Designing a minibinder against a Streptomyces amidase

The target, an N-acetylmuramoyl-L-alanine amidase from Streptomyces (possibly a single domain of it): MRKPRTVRRRMVATLLAVTAFTSAGVTTLPATTAMAASATASAATLADSFHYPWRGDNPRSTDGHGYYRASCVSFTAWAIRSDGLARRASPDFLGDAGEWTAPRTTATPRVGDVAQWAAHHAGAGSAGHVAYVTAVHGNGTVEVHEYNWRSSFNNQQPNRLNIRTIPASEPTRYLRF

The starting design, a helical minibinder of 67 residues: SLYDAASKNGNLTQEQGFALGDELLRQLGVSSSEARSYFDIARRRKAEFKDVEDAYEFFYREYRKRR

Here is the predicted structure of the unmutated complex.
Amino acid sequence: MRKPRTVRRRMVATLLAVTAFTSAGVTTLPATTAMAASATASAATLADSFHYPWRGDNPRSTDGHGYYRASCVSFTAWAIRSDGLARRASPDFLGDAGEWTAPRTTATPRVGDVAQWAAHHAGAGSAGHVAYVTAVHGNGTVEVHEYNWRSSFNNQQPNRLNIRTIPASEPTRYLRF
Amino acid sequence: SLYDAASKNGNLTQEQGFALGDELLRQLGVSSSEARSYFDIARRRKAEFKDVEDAYEFFYREYRKRR
């Protein structure tokens, strides 16, 4: 089996900060800023979502990190701890998913970000929802890995992994730890 | 369901693993024609799957190699 290209290094990011204000597809943007970020981020290691330690566990048990096992917050915090990216803050003990905060909040996702849904947004429950961003596509979608999201993929079992591709605009925001 | 049938005790058949892989790849936006190349790889490697998530993991890792 070919192993993924694994490079454990700090991202050296030279960011050209260009503020883009768009809610429609007609706004023009400077052409150069997204390309530089793409070129520098490609070496990151993703968390291995298939080996989340509390897969299938009873959600009444705690994970020792401030969350119930197999919850969206437990999985997403574990992914942040496990992915080898340089992080500015701990994802542990942040409370309900919709109330998580991080050093950066953005509308423009990157691999390794947390997608966050406010309470009751787009099918999220009263505590909100979080998921781990594993891909950002050129067609305006993102791939997320998550727990506590019922689907045909996990046979409606919220204590099992879900993988879905969604519009990048569906989450309320993205958090960058 | 396919998931329920595949969750029975014992290893999955290769056919069951391919059906699960097809569902995953479809959800990831992989065309049917491209999906055949993933199944060709699995056949060449004589891939075996212990359970549903082992099959998903195999095909997800192959998918990521092309990203």

The site combined strand residues, including Thr134, Glu143, His145 and Ile163, with loops carrying Asp48, Phe50, His51, Arg55, Ser151 to Asn155, and Arg160. The binder approached it with helices 1, 2 and 4. All structures and outcomes here were computed, and none rests on an experiment.

Step 1. Y3M, E23L and E53T together were predicted to be deleterious. Met3 lay against the target's Asn154 and Asn155, as Tyr3 had, and Leu23 only grazed the surface. In helix 4, Thr53 packed on the target's Phe50 but gave up Glu53's salt bridges to Arg55 and Arg160. Removing an acid from this basic patch was a plausible cost.

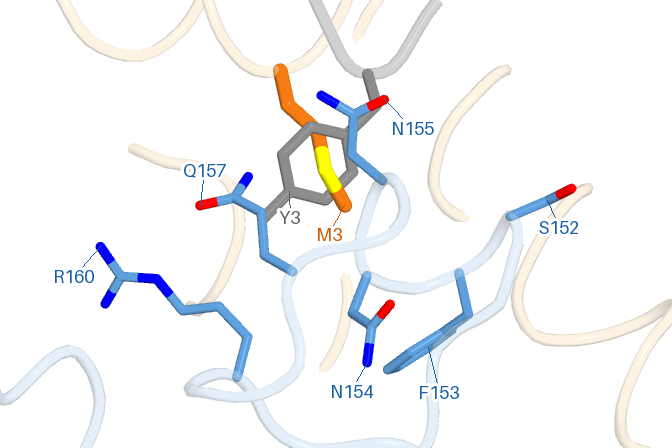
Y3M near the target's Asn154 and Asn155, with the old side chain gray, the new one orange and target residues blue. Dashes in these pictures mark polar contacts in a single prediction; only those that persist from model to model count as bonds in the text.

Step 2. L2I and Y3L, in helix 1, were predicted to be strongly deleterious, and the binder could no longer be placed reliably. Leu2 had made no steady contact, while Tyr3 had rested on the target's Asn154 and Asn155. Leucine may have matched these polar residues poorly, though isoleucine at position 2 could also have disturbed the helix.

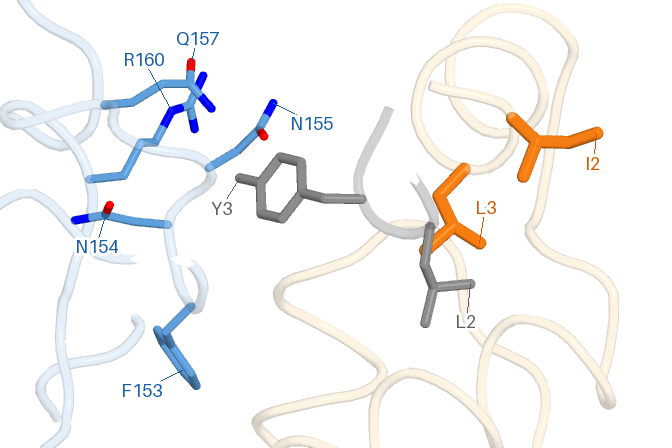
Y3L and L2I overlaid on the earlier pose, near the target's Asn154 and Asn155.

Step 3. The pairing of Y3R with L24T was predicted to be deleterious. Arg3 kept the target's Asn155 but lost Asn154. Thr24, in helix 2, still met Phe153, although threonine offers an aromatic ring less nonpolar surface than leucine does. The binder's Tyr56 also left the target's Phe50, so thinner packing may have outweighed the hydrogen bonds gained elsewhere.

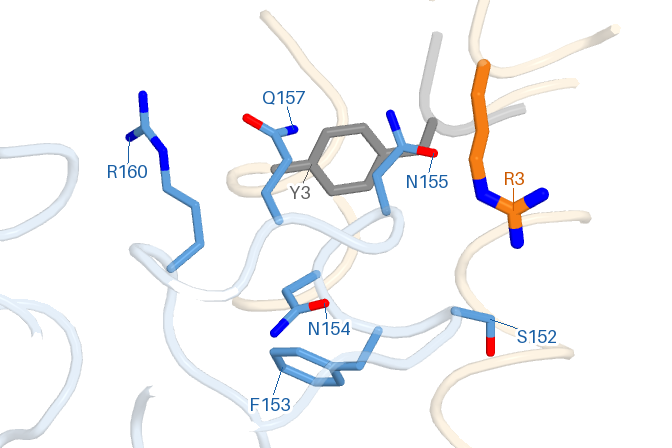
Y3R beside the target's Phe153, Asn154 and Asn155.

Step 4. L2I, Q27A and R45S were predicted to be strongly deleterious, with no dependable binding position. Only Gln27, in helix 2, had held a steady contact, a hydrogen bond to the target's Ser152 that an alanine side chain cannot make. L2I was shared with step 2, however, and remained a possible cause.

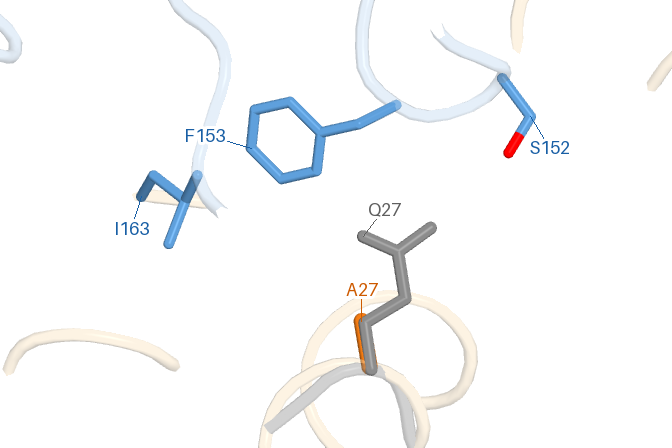
Q27A overlaid on the earlier pose, with the target's Ser152, Phe153 and Ile163.

Step 5. Combining Y3S, L28N and Y60F was predicted to be strongly deleterious and left the pose uncertain. Tyr60, in helix 4, had packed on the target's Phe50, Glu143, His145 and Ile163 and hydrogen-bonded to Glu143 and His145. Phenylalanine lacks the hydroxyl for those bonds. The other changes removed the ring at position 3 and put a polar group at the fringe of the interface.

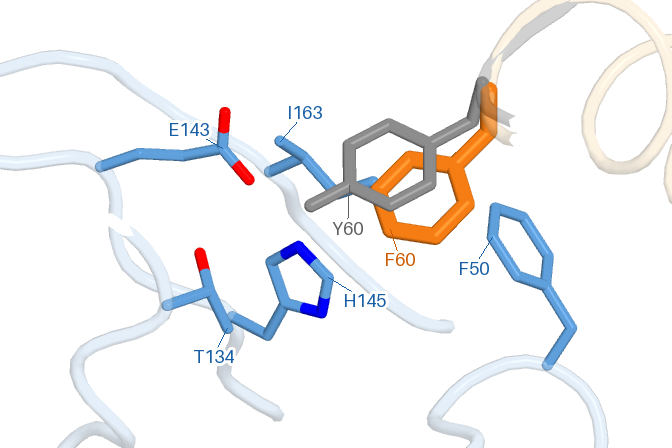
Y60F overlaid on the earlier pose, among the target's Phe50, Glu143 and His145.

Step 6. F58R and Y60T were also predicted to be strongly deleterious, and no reliable complex emerged. Threonine has a hydroxyl but was probably too short to reach the target's Glu143 and His145 as Tyr60 had. Phe58 had no steady target contact, so a charge there may have acted through the binder's own fold.

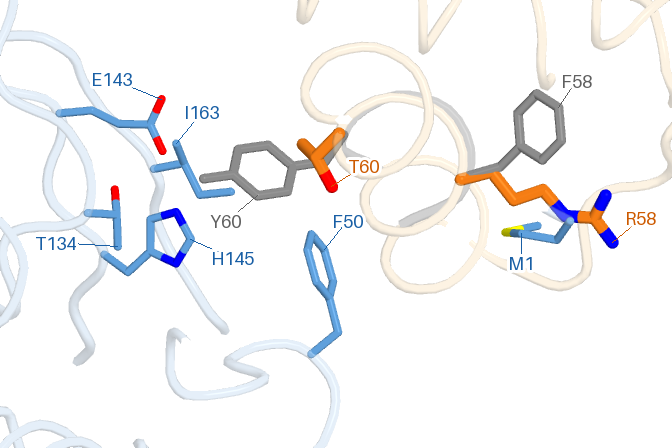
Y60T and F58R overlaid on the earlier pose, with the target's Phe50, Glu143 and His145.

Step 7. For Y3I, E53Y and K65W, the effect was predicted to be strongly deleterious. With no trustworthy pose, only the old contacts offered clues. Tyrosine could not replace Glu53's charge beside the target's Arg55 and Arg160, and Tyr3 was removed at the same time. Lys65 had not engaged the target.

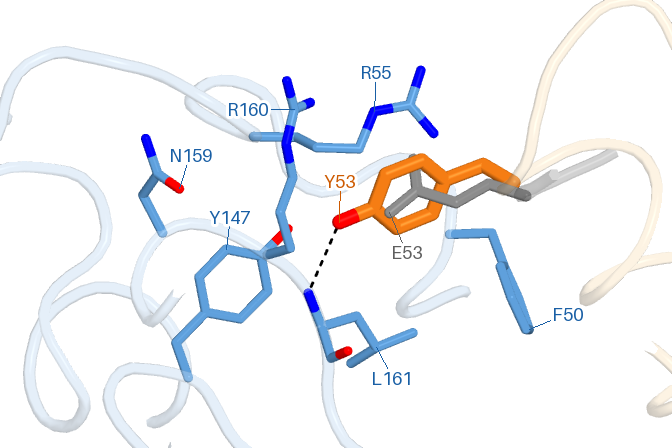
E53Y near the target's Phe50, Arg55 and Arg160.

Step 8. Y3H, Y60H and K65F were predicted to be strongly deleterious, again without a well-defined pose. Histidine is aromatic and can form hydrogen bonds, but it is shorter than tyrosine. At position 60, it may have failed to span the space between the target's Phe50 and Glu143, though the changes at positions 3 and 65 could have contributed.

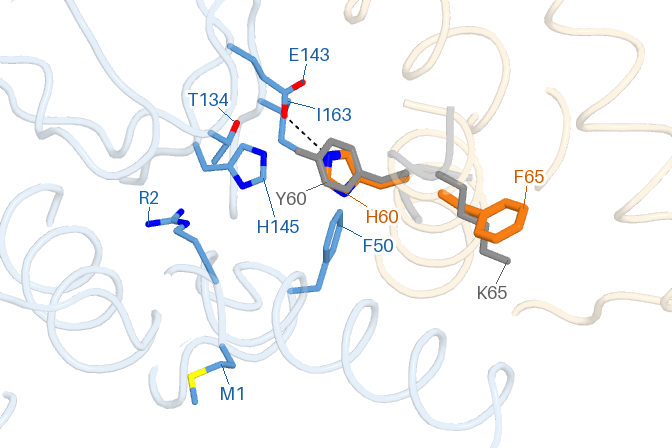
Y60H and K65F, with the target's Phe50, Glu143 and His145.

Step 9. G17A and R26K, in helix 2, were predicted to be beneficial, and this variant became the best design so far. Neither position held a steady target contact before or after, although the binder's Glu57 gained a hydrogen bond to the target's His51. The contacts did little to explain the gain. Alanine favors a helix more than glycine does and may have steadied the fold.

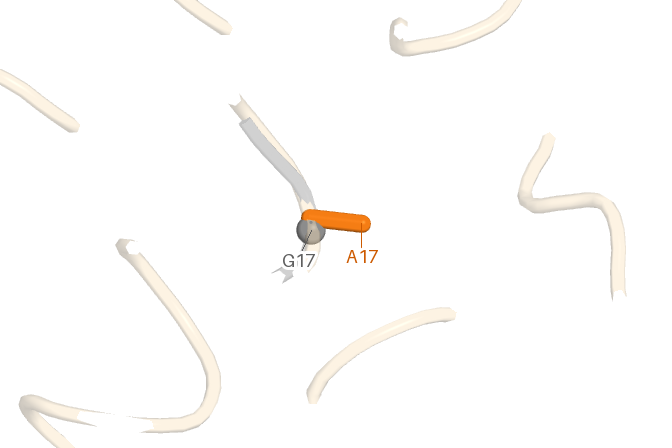
G17A, with no target residue near enough to be drawn.

Step 10. Applied to that design, Y60D and R61Q were predicted to be deleterious. The binder adopted a different pose in which neither residue held on to the target. Arg61 had only brushed Asp48 and His51, so the loss of Tyr60 was the likelier cause. Aspartate lacks its ring and would bring a negative charge toward the target's Glu143.

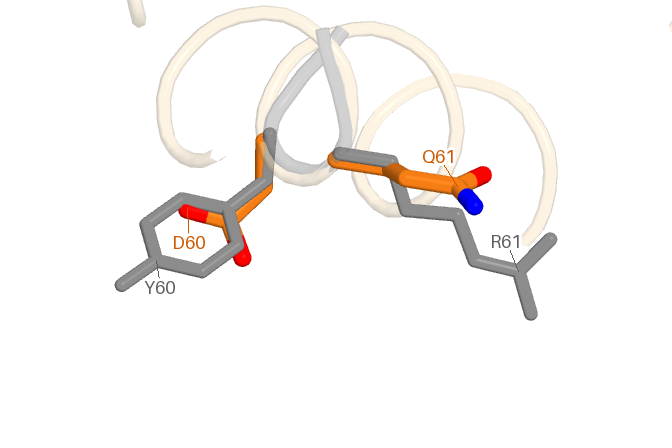
Y60D and R61Q, with the old binder overlaid on the new pose and no target residue within drawing range.

Step 11. L24F with Y63N was predicted to be neutral, and the best design so far was retained. Phe24 kept leucine's contact with the target's Phe153 and also reached Ile163, consistent with room for a larger hydrophobic group. Asn63 lost Tyr63's faint contact with the target's His137 and Glu143. The effects may have been small or may have cancelled.

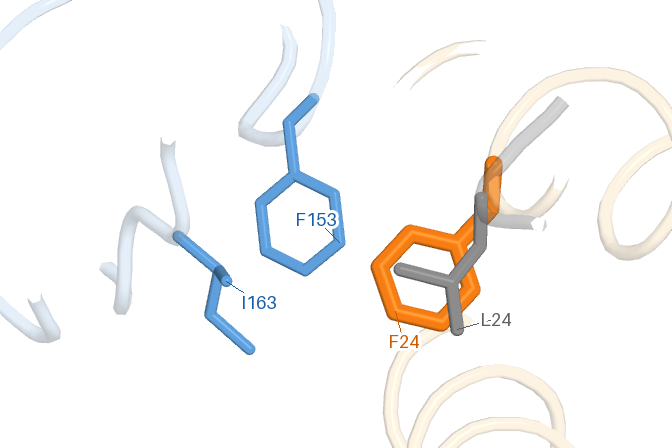
L24F beside the target's Phe153 and Ile163.

Step 12. E53K, R64Y and R67K were predicted to be strongly deleterious, and the binder found no convincing position. Lysine would put a positive charge where Glu53 had paired with the target's Arg55 and Arg160. Arg64, late in helix 4, had hydrogen-bonded to the target's Thr134 backbone and formed a salt bridge with Glu143, which tyrosine cannot do. Arg67 had made no steady contact.

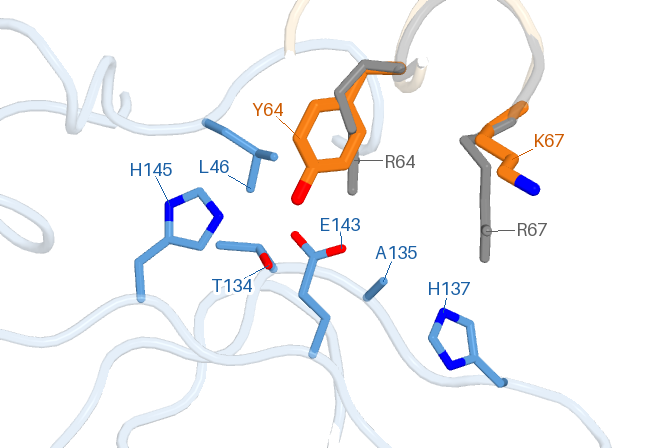
R64Y and R67K overlaid on the earlier pose, near the target's Thr134 and Glu143.

Step 13. Together, Y3I, L28Y and Y60F were predicted to be strongly deleterious, with the placement unresolved. As in step 5, position 60 lost the hydroxyl that had bonded to the target's Glu143 and His145. Isoleucine could not reproduce Tyr3's hydrogen bond to the target's Gln157 either, and Tyr28 added bulk where leucine had skimmed Glu143 and Ile163.

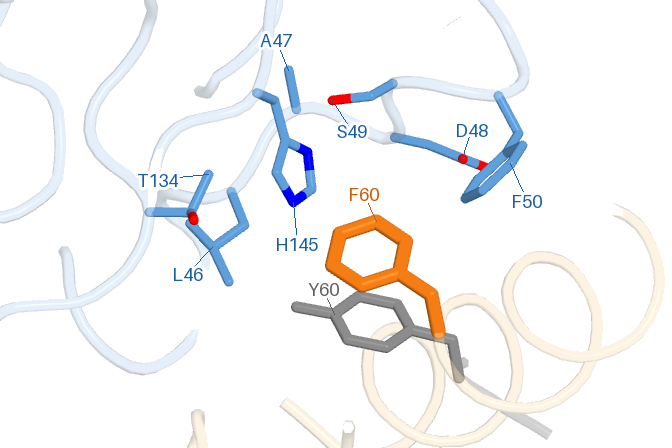
Y60F with the target's Phe50, Thr134 and His145.

Step 14. Y56M and R61N, in helix 4, were predicted to be deleterious. Met56 still packed on the target's Phe50 and Phe153 but lost tyrosine's hydrogen bond to the Phe153 backbone. A flexible chain may also have suited those rings less well than another ring did. Asn61 dropped a marginal contact, and the binder's Glu57 lost its bond to the target's His51.

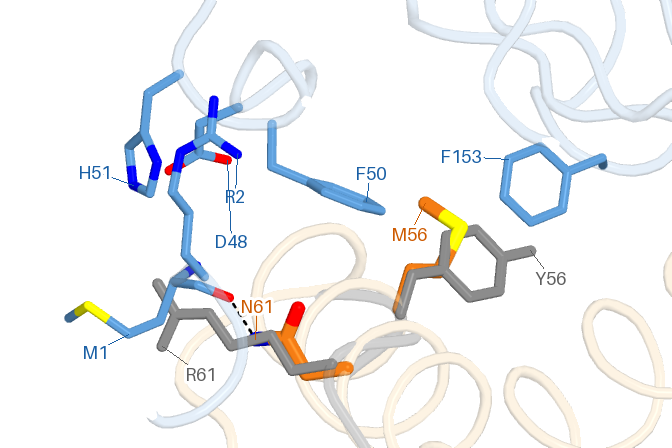
Y56M and R61N, with the target's Asp48, Phe50, His51 and Phe153.

Step 15. Q27W, E57Q and R61Q were predicted to be strongly beneficial, and all were carried forward in the new best design so far. Gln27 had by then only grazed the target, whereas Trp27 packed on Ser151 and Phe153 and hydrogen-bonded to the Ile163 backbone. Tryptophan suits such a spot by combining a broad ring with an NH donor. Gln57 packed on the target's Asp48 without Glu57's like charge, though it gave up Phe50 and His51. Gln61 made no steady contact.

The pose shifted, bringing the binder's Leu24 and Glu53 onto the target's Phe50 and moving Tyr3 from Asn154 and Asn155 to Arg160. Added packing and reduced repulsion were both plausible contributors, but neither was tested alone.

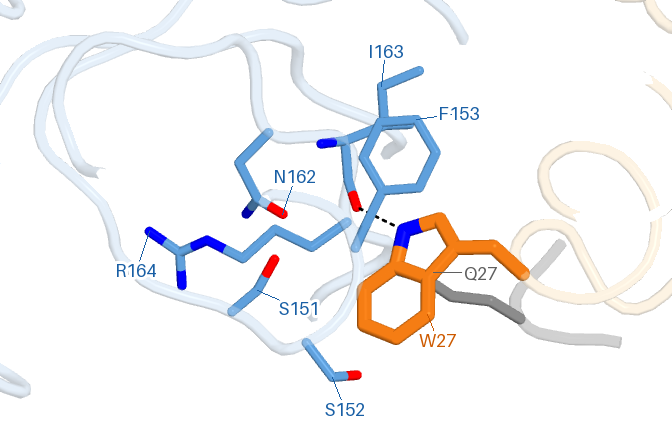
Q27W beside the target's Ser151, Phe153 and Ile163.

Step 16. On this background, D54E and R64N were predicted to be strongly deleterious. Asp54 had hydrogen-bonded to the target's His51, and Arg64 had packed on Leu46 and bonded to the Thr134 backbone. Neither replacement kept a steady contact, suggesting that side-chain length mattered at one or both positions. The pose moved, and the binder's Leu24 and Glu53 came off the target's Phe50.

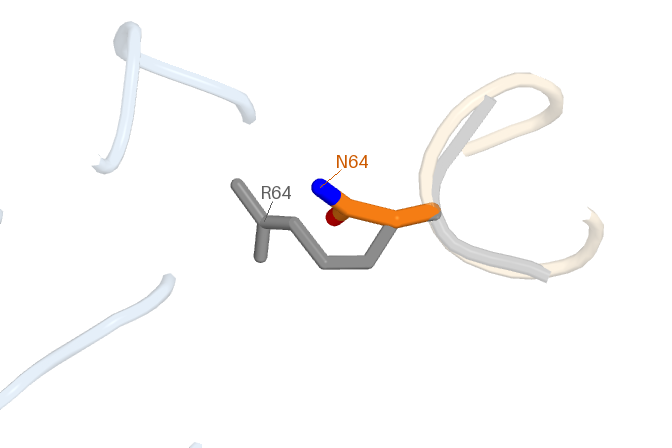
R64N, with the old binder overlaid on the new pose and no target residue close enough to show.

Step 17. E53D and Q61R were predicted to be neutral and were not kept. Asp53 preserved the packing on the target's Phe50, His51 and Arg55 and the salt bridge to Arg55, so charge seemed more important than length here. The restored Arg61 made no steady contact, suggesting that R61Q had contributed little in step 15.

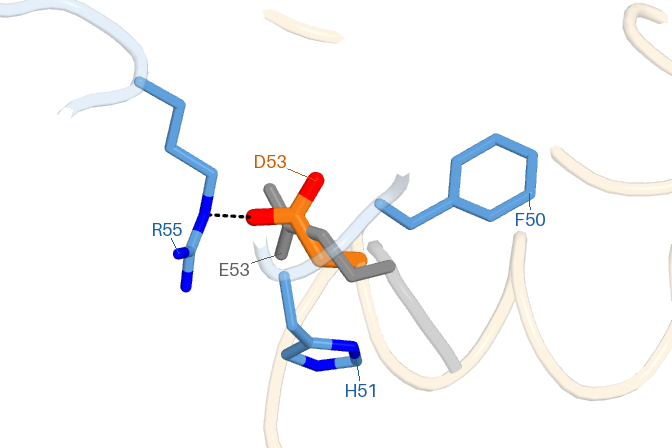
E53D among the target's Phe50, His51 and Arg55.

Step 18. W27R and L28Y were predicted to be strongly deleterious, and the pose became unreliable. Arginine can donate hydrogen bonds but probably could not replace Trp27's broad surface against the target's Ser151 and Phe153. Tyr28, also present in step 13, may have crowded the target's Glu143 and Ile163.

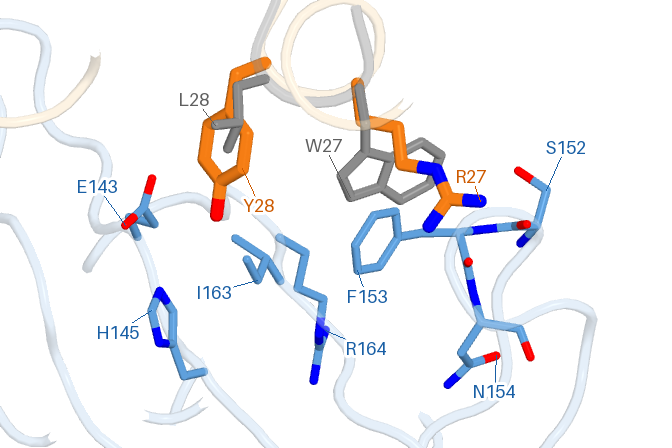
W27R and L28Y overlaid on the earlier pose, near the target's Glu143, Phe153 and Ile163.

The best design overall came from step 15 and carried G17A, R26K, Q27W, E57Q and R61Q. Its interface was modelled with confidence and predicted to be much better than the starting one.

Its sequence: SLYDAASKNGNLTQEQAFALGDELLKWLGVSSSEARSYFDIARRRKAEFKDVEDAYQFFYQEYRKRR

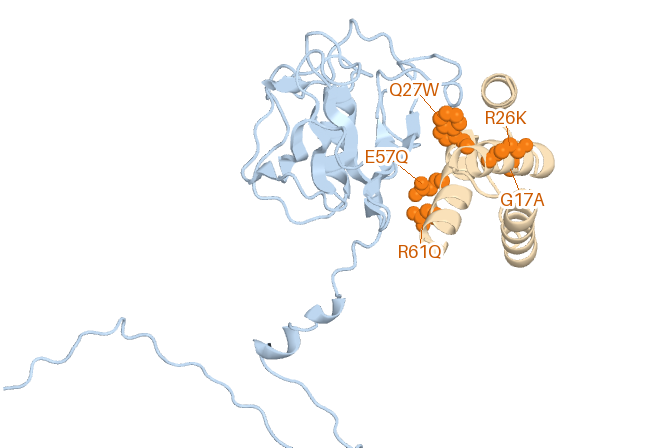
The final complex, with the target pale blue, the binder pale orange and the side chains that differ from the start as orange spheres.

Because changes always came in groups, preferences at single positions remained inferences. The predictions favored covering the target's Phe50 and Phe153 with hydrophobic and aromatic side chains: leucine or phenylalanine at binder position 24, tryptophan at 27 and tyrosine at 56. They also favored Tyr60, with its ring on Phe50 and its hydroxyl reaching Glu143 and His145. Around this core, they favored an acid at binder position 53 facing Arg55, Asp54 facing His51, a neutral Gln57 beside Asp48, and a long Arg64 reaching the Thr134 backbone.

The predictions argued against replacing the binder's Tyr3 or Tyr60, removing or reversing the charge at 53, and putting tyrosine at 28, since every variant that did so fared worse. Position 61 appeared tolerant, accepting either glutamine or arginine.